# Mutating a minibinder against a bacterial OsmC family protein

An arginine on one helix of the target, a bacterial OsmC family protein, meets two acidic side chains, a methionine and a phenylalanine of an 88-residue minibinder. Nearby, a binder strand pairs with a target strand. All structures and binding outcomes here are computed, and none has been measured.

Target: MITSKITYNGELRTTCEHIRSGDSFKTDAPTDNNGLGQAFSPTDTVATALGSCMLTMMGIKANSLQIDLTDSSVEITKHMAPDPRRIIKIEANLSLPSAISDKHRKILIRIANTCPVLHSLHPDIEKIITFSWVR

Starting binder: GNGRVEIRLKGPMSPALQTFAMARIAAGDANETGTYDFTKYQRPEDVSREELEAMEEAYRENLEELGEDDPEFIREQREAIEELRRAQ

In silico complex, binder last:
């Protein structure tokens, strides 16, 4: 089964359709690479996927621990390098509920670091992941 | 306090090194700035004998604390300790 279909819409924009669900999103080239920066760039989607993946893995484990992570968030900062143009660092700052025990915080941190996107990123990319239990 | 934890990762690390890193996080063994920095661990020999002994002690504590809530990690820790011993 095909995962997604990407259609080039012209003007350095694409529509990315998830085939099984019919859900979609658009990309635009960033302003420093000939685009208007009016949507996620392709490399923005790579960096953002790390944050989404970590929260998803934590959510799965939290359910088994009967912990509610609703409204937790991740702020992603992507850093690019030239020659070749590539991601070299991803900062991920997670904001999570404060009413979680120290034991469960450790488990959730470990689970976040098992996410398959993290394992799939190029090993030269530095990942700086910060967990703040402040909500 | 607020329980803020900062982790720095860079590949490549073998599965045993990755498990070593997570064992230190589970043990709360951060550096002086409160950061868990694993960017220097690229080969099994980068783990010192002292660090491996600390991991073995942490395994015993983690077995009691985490065992039923994180059994896959407990198994991974045991396997990593055995592998890292062979690299000594």
């Amino acid at each position: 089964m095909i995962t997604s279909k990407i259609t080039y819409n012209g003007e350095l924009r694409t529509t990315c359709e998830h085939i099984r669900s019919g859900d979609s999103f658009k990309t635009d080239a960033p302003t420093d690479n000939n685009g208007l920066g009016q949507a996620f760039s392709p490399t923005d989607t790579v960096a953002t996927a790390l944050g989404s993946c970590m929260l998803t893995m934590m959510g799965i484990k939290a359910n088994s621990l009967q912990i509610d992570l609703t409204d937790s968030s991740v702020e992603i900062t992507k850093h690019m390098a030239p020659d070749p143009r590539r991601i070299i660092k991803i900062e991920a700052n997670l904001s999570l509920p404060s009413a979680i025990s120290d034991k469960h915080r450790k488990i959730l941190i470990r689970i976040a670091n098992t996410c398959p996107v993290l394992h799939s990123l190029h090993p030269d990319i530095e990942k700086i992941i910060t967990f703040s239990w402040v909500r | 306090g607020n329980g803020r934890v900062e982790i720095r990762l860079k590949g490549p690390m073998s599965p045993a090194l990755q498990t070593f890193a997570m064992a230190r996080i589970a043990a709360g063994d951060a550096n002086e700035t409160g950061t868990y920095d694993f960017t220097k661990y690229q080969r099994p020999e980068d783990v010192s004998r002292e660090e491996l002994e600390a991991m073995e002690e942490a395994y015993r504590e983690n077995l009691e604390e985490l065992g039923e809530d994180d059994p896959e990690f407990i198994r991974e820790q045991r396997e990593a300790i055995e592998e890292l011993r062979r690299a000594q």

Each variant mutates the best design so far and is compared with it.

## Leu9His + Gly11Val

Binder Leu9, in the strand, and Gly11, just beyond it, form backbone hydrogen bonds with target Lys127 and Pro123. Is the effect of these mutations on affinity positive, negative or null?

Prediction: Strongly negative.

His9 keeps its bond and adds contact with target Leu118, but Val11 only grazes Pro123. A branched residue may distort this loop, or histidine may suit the greasy surroundings poorly.

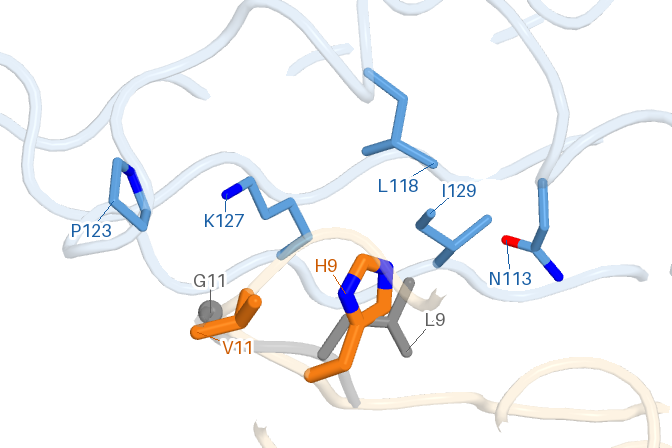
Leu9His + Gly11Val near target Leu118, Pro123 and Lys127, with old side chains gray, new ones orange and target residues blue. Only one of the repeated predictions is pictured each time, with dashes for its possible hydrogen bonds; the discussion ignores those that don't recur across predictions.

## Pro44Asp

Binder Pro44 lies in a loop with no lasting target contact. Does Pro44Asp reduce affinity?

Prediction: No, affinity seems to increase, and the mutation is carried forward.

Asp44 makes no lasting contact either. Binder Glu65 gains contact with target Lys106, but the contacts offer no clear explanation.

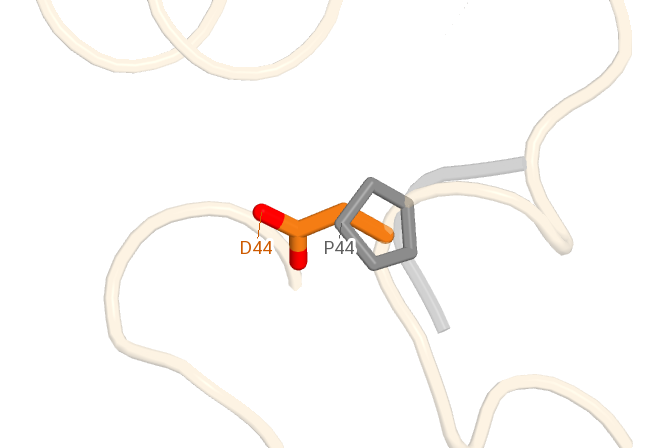
Pro44Asp, with no target residue close enough to draw.

## Glu6Lys

Glu6, in the binder strand, rests against target Ile128. Is Glu6Lys a gain, a loss or neutral for binding?

Prediction: Neutral.

Lys6 keeps the contact, suggesting that charge matters little here.

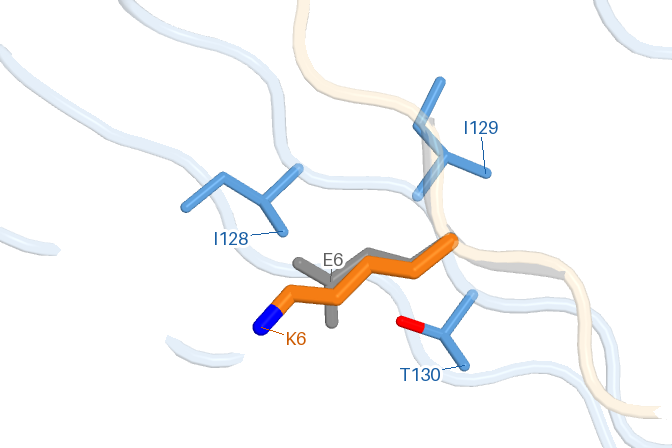
Glu6Lys beside target Ile128 and Thr130.

## Lys10Leu

Binder loop residue Lys10 touches target Asp124 and Glu126. Where does Lys10Leu land relative to the best design so far?

Prediction: On par.

Leu10 touches both acids too. The lysine had no salt bridge to lose, which may explain the tolerance.

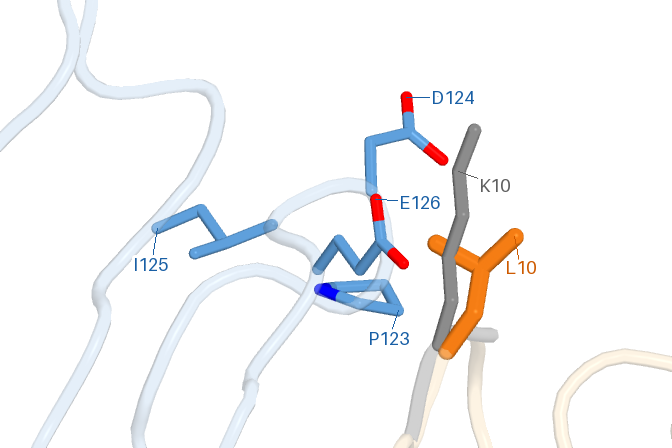
Lys10Leu beside target Asp124 and Glu126.

## Met22Leu + Leu66Ala

Met22, in the binder's first helix, contacts target Arg110 and Asn113. Leu66, in its second, contacts target Lys103 and Ile107. How do these mutations affect the bound state?

Prediction: It is greatly destabilised.

Leu22 retains both partners, whereas Ala66 loses Ile107 and scarcely reaches Lys103. Lost hydrophobic packing is a plausible cause, though neither mutation is isolated.

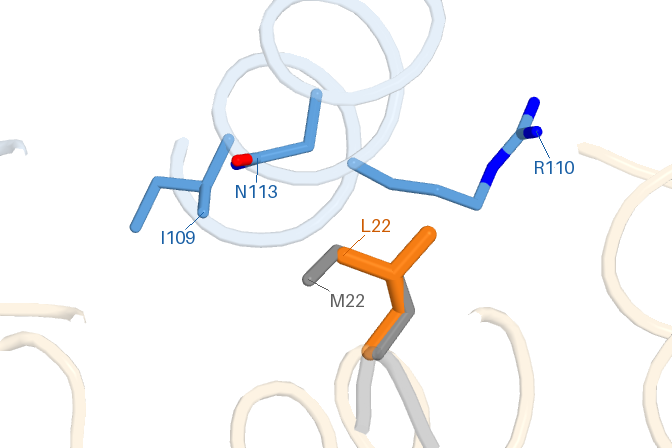
Met22Leu beside target Arg110 and Asn113.

## Ile7Leu

Binder Ile7 pairs its backbone with target Ile129 and leans on Phe131. True or false: Ile7Leu changes binding very little.

Prediction: False; binding deteriorates sharply.

Leu7 keeps both interactions. Elsewhere, binder Glu65 and Asp70 lose packing against target Lys106 and Arg110, but the local contacts do not explain the drop.

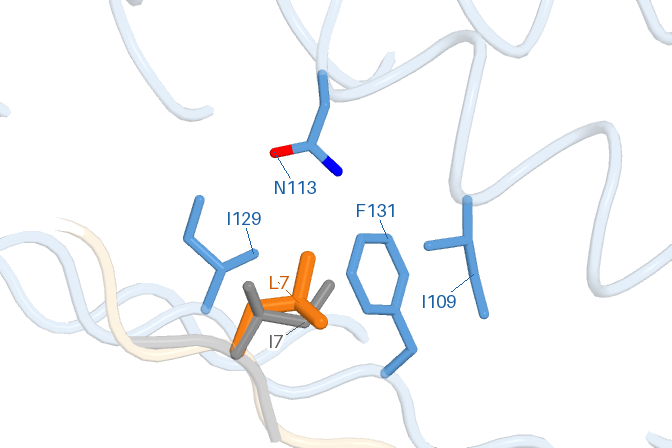
Ile7Leu beside target Ile129 and Phe131.

## Asp70Glu

Binder loop residue Asp70 forms a salt bridge with target Arg110. Is the effect of Asp70Glu on affinity positive, negative or null?

Prediction: Null.

The longer Glu70 bridges target Lys61 as well as Arg110 and touches Ile107. Binder Asp69 loses its hydrogen bond to Lys61, so the changes may cancel.

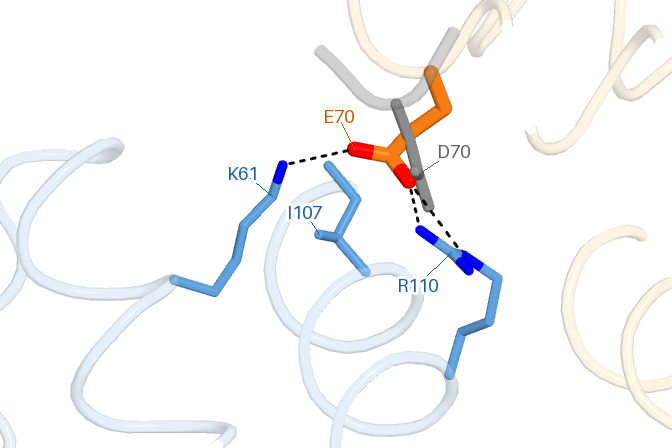
Asp70Glu among target Lys61, Ile107 and Arg110.

## Arg4Ala + Leu9Arg

In the binder strand, Arg4 lies against target Thr130 and Leu9 pairs with target Lys127. Do these mutations reduce affinity?

Prediction: Yes, it seems to fall steeply.

Ala4 gives up Thr130. Arg9 keeps its backbone bond but brings a charge against hydrophobic target Leu118. Either could be costly.

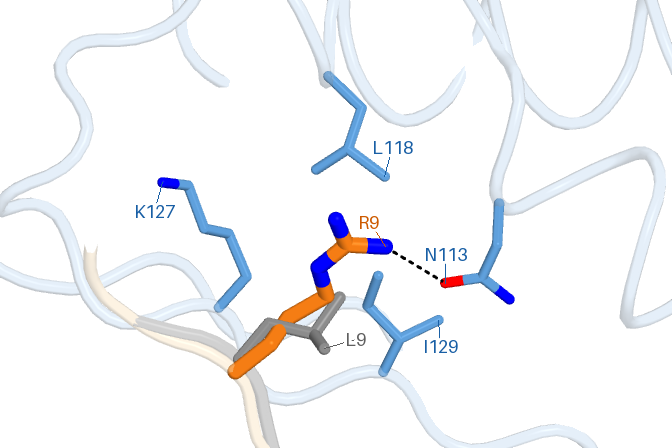
Leu9Arg near target Leu118, Lys127 and Ile129.

## Gly1Pro + Ile7Leu

Binder Gly1 has a backbone hydrogen bond to target Arg105, while Ile7 meets target Ile129 and Phe131. Is this variant a gain, a loss or neutral for binding?

Prediction: Neutral.

Pro1 has no stable contact, and Leu7 keeps only its backbone pairing. Since Ile7Leu alone fared far worse, its penalty is either context-dependent or uncertain.

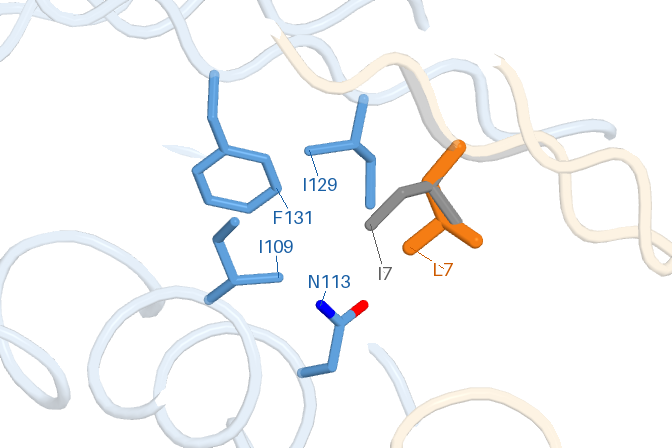
Ile7Leu near target Ile109, Ile129 and Phe131.

## Gly1Ser + Ala30Met

Binder Gly1 hydrogen-bonds to target Arg105, and loop residue Ala30 has no consistent partner. Where does this variant land relative to the best design so far?

Prediction: Above it, so both mutations are carried forward.

Ser1 has no lasting contact here. Met30 lies against target Arg105, Lys106 and Ile109, with backbone hydrogen bonds to Asp102 and Arg105. A flexible, nonpolar side chain should suit isoleucine and the carbon stems of basic residues, although its contribution is not isolated.

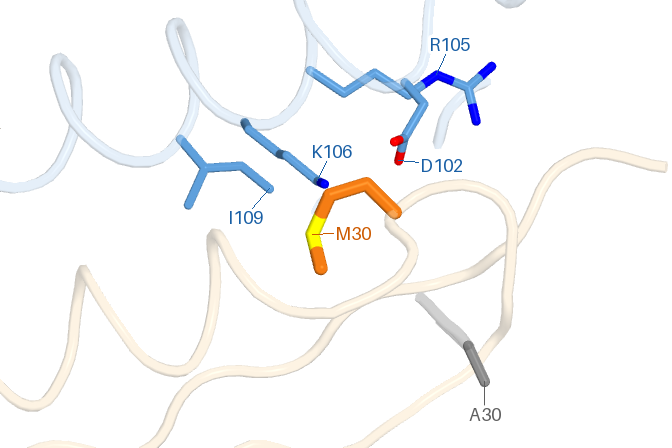
Ala30Met by target Asp102, Arg105, Lys106 and Ile109, with the old binder laid onto the new pose.

## Gly11Ala + Met22His

Binder Gly11 pairs with target Pro123, and Met22 rests on target Arg110 and Asn113. How do these mutations affect the bound state?

Prediction: It is greatly destabilised.

Both new residues keep those contacts, but binder Gly28 and Met30 lose hydrogen bonds to target Lys106 and Asp102. The loop may need glycine's backbone freedom, or position 22 may disfavor a polar ring.

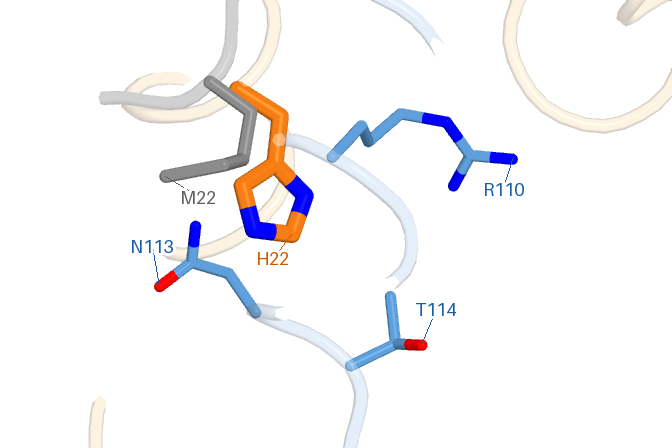
Met22His beside target Arg110, Asn113 and Thr114.

## Asp29Phe + Asn31Leu

In the binder loop, Asp29 sits near the like-charged target Asp102, and Asn31 hydrogen-bonds to target Arg105. True or false: these mutations change binding very little.

Prediction: False; binding deteriorates.

Phe29 removes the like-charge pairing but finds no partner, and Leu31 trades its hydrogen bond for contact with target Lys106. Binder Gly28 and Met30 lose backbone bonds too, suggesting that the greasier loop sits differently.

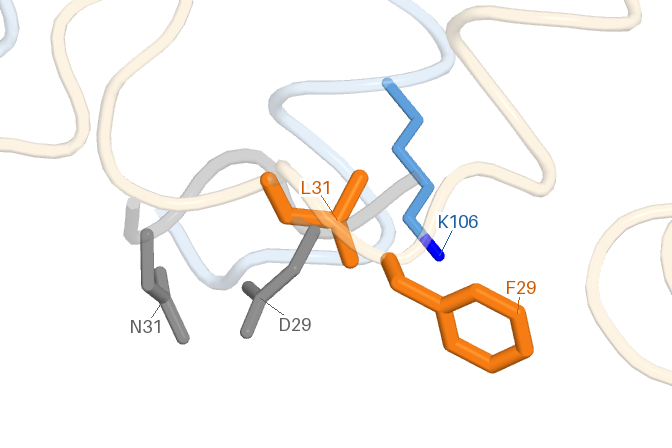
Asp29Phe + Asn31Leu near target Lys106, with the old binder laid onto the new pose.

## Asn31Gly + Phe73His

Binder Asn31 bonds to target Arg105, and Phe73, in the third helix, lies against target Arg110. Is the effect of these mutations on affinity positive, negative or null?

Prediction: Null.

His73 still offers Arg110 a flat ring. Gly31 only brushes target Asp102, and binder Met30 loses its hydrogen bonds and its contact with target Ile109. Those interactions appear dispensable here, so lost bonds alone may not explain the previous result.

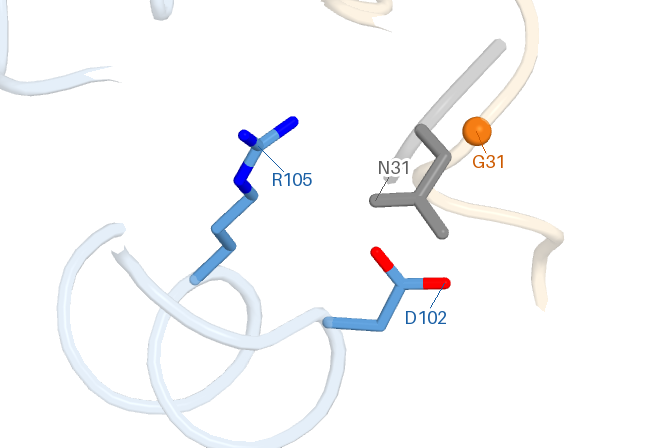
Asn31Gly near target Asp102 and Arg105.

## Asn62Gln + Leu63Lys

Both positions lie in the binder's second helix, without sustained target contact. Do these mutations reduce affinity?

Prediction: No, affinity seems to increase, and both are carried forward.

Neither new residue engages the target, and contact with target Ile107 passes from binder Asp69 to Asp70. Glutamine favors helices more than asparagine does, so an indirect effect is possible, but the contacts leave the gain unexplained.

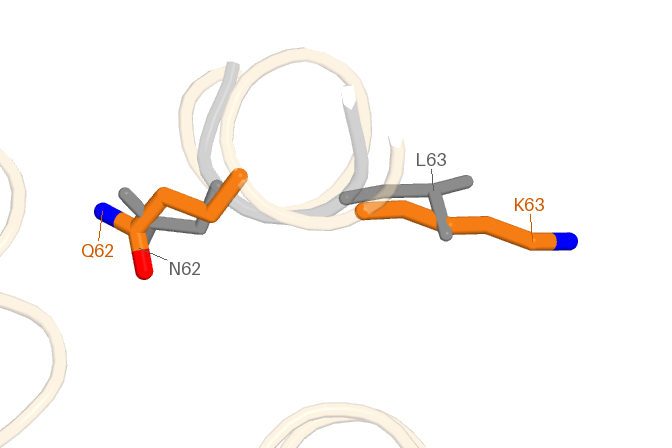
Asn62Gln + Leu63Lys, with no target residue close enough to draw.

## Leu9Phe + Phe73Trp

Binder Leu9 pairs with target Lys127, and Phe73 contacts target Arg110. Is this variant a gain, a loss or neutral for binding?

Prediction: Loss.

Phe9 adds contacts with target Leu118, Lys127 and Ile129. Trp73 stays on Arg110, but binder Asp70 loses its packing there. Either larger ring may crowd its neighbors.

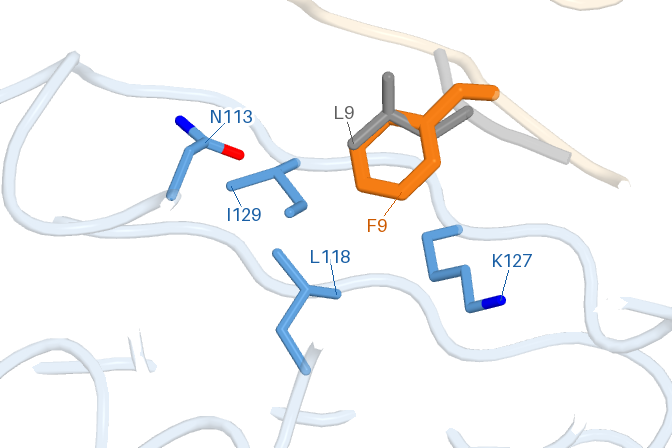
Leu9Phe among target Leu118, Lys127 and Ile129.

## Glu6Asp + Met22Val

Binder Glu6 touches target Ile128, and Met22 touches target Arg110 and Asn113. Where does this variant land relative to the best design so far?

Prediction: On par.

Asp6 exchanges Ile128 for a hydrogen bond to target Thr130, and Val22 keeps both partners. Methionine thus seems replaceable, at least in this combination.

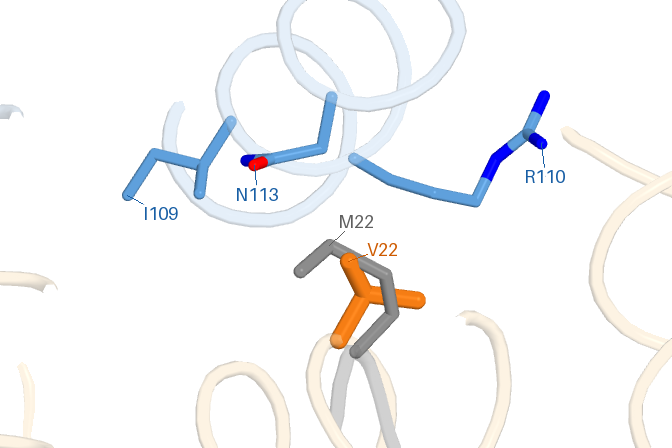
Met22Val near target Ile109, Arg110 and Asn113.

## What this target wants from a binder

The best design overall carries Gly1Ser + Ala30Met + Pro44Asp + Asn62Gln + Leu63Lys. It is predicted to bind far better than the start, with a confidently modelled interface.

Final binder: SNGRVEIRLKGPMSPALQTFAMARIAAGDMNETGTYDFTKYQRDEDVSREELEAMEEAYREQKEELGEDDPEFIREQREAIEELRRAQ

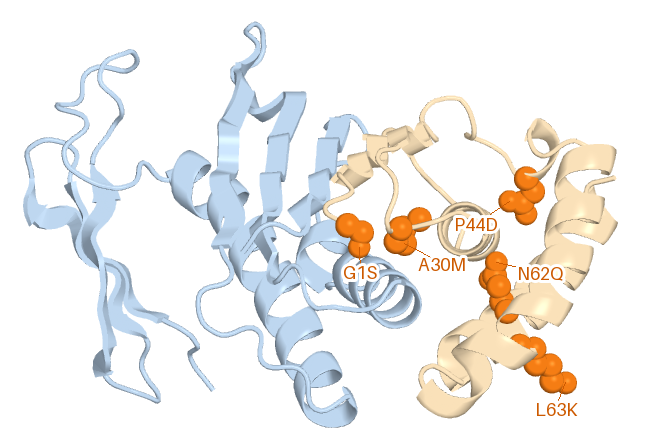
The final complex, with the target pale blue, the binder pale orange and the side chains that differ from the start as orange spheres.

The predictions favor a binder strand whose Val5, Ile7 and Leu9 pair with target Phe131, Ile129 and Lys127, followed by Gly11 bonding to Pro123. Every variant replacing Leu9 or Gly11 fares worse, though each includes a second mutation. Isoleucine is the safer choice at position 7, while positions 6 and 10 tolerate changes of charge.

Along the target helix, the predictions favor nonpolar side chains: binder Met30 against Arg105, Lys106 and Ile109, Leu66 against Ile107, and methionine or valine at position 22 against Arg110 and Asn113. Binder acids meet the basic residues, with Glu65 at Lys106, Asp69 at Lys103, and Asp70 and Glu76 at Arg110, which also accepts phenylalanine or histidine from position 73.

The paired mutations caution against shrinking binder Leu66, enlarging positions 9 and 73 together, or making both 29 and 31 hydrophobic. Extra contacts do not guarantee better predicted binding, and changes away from the interface can improve it.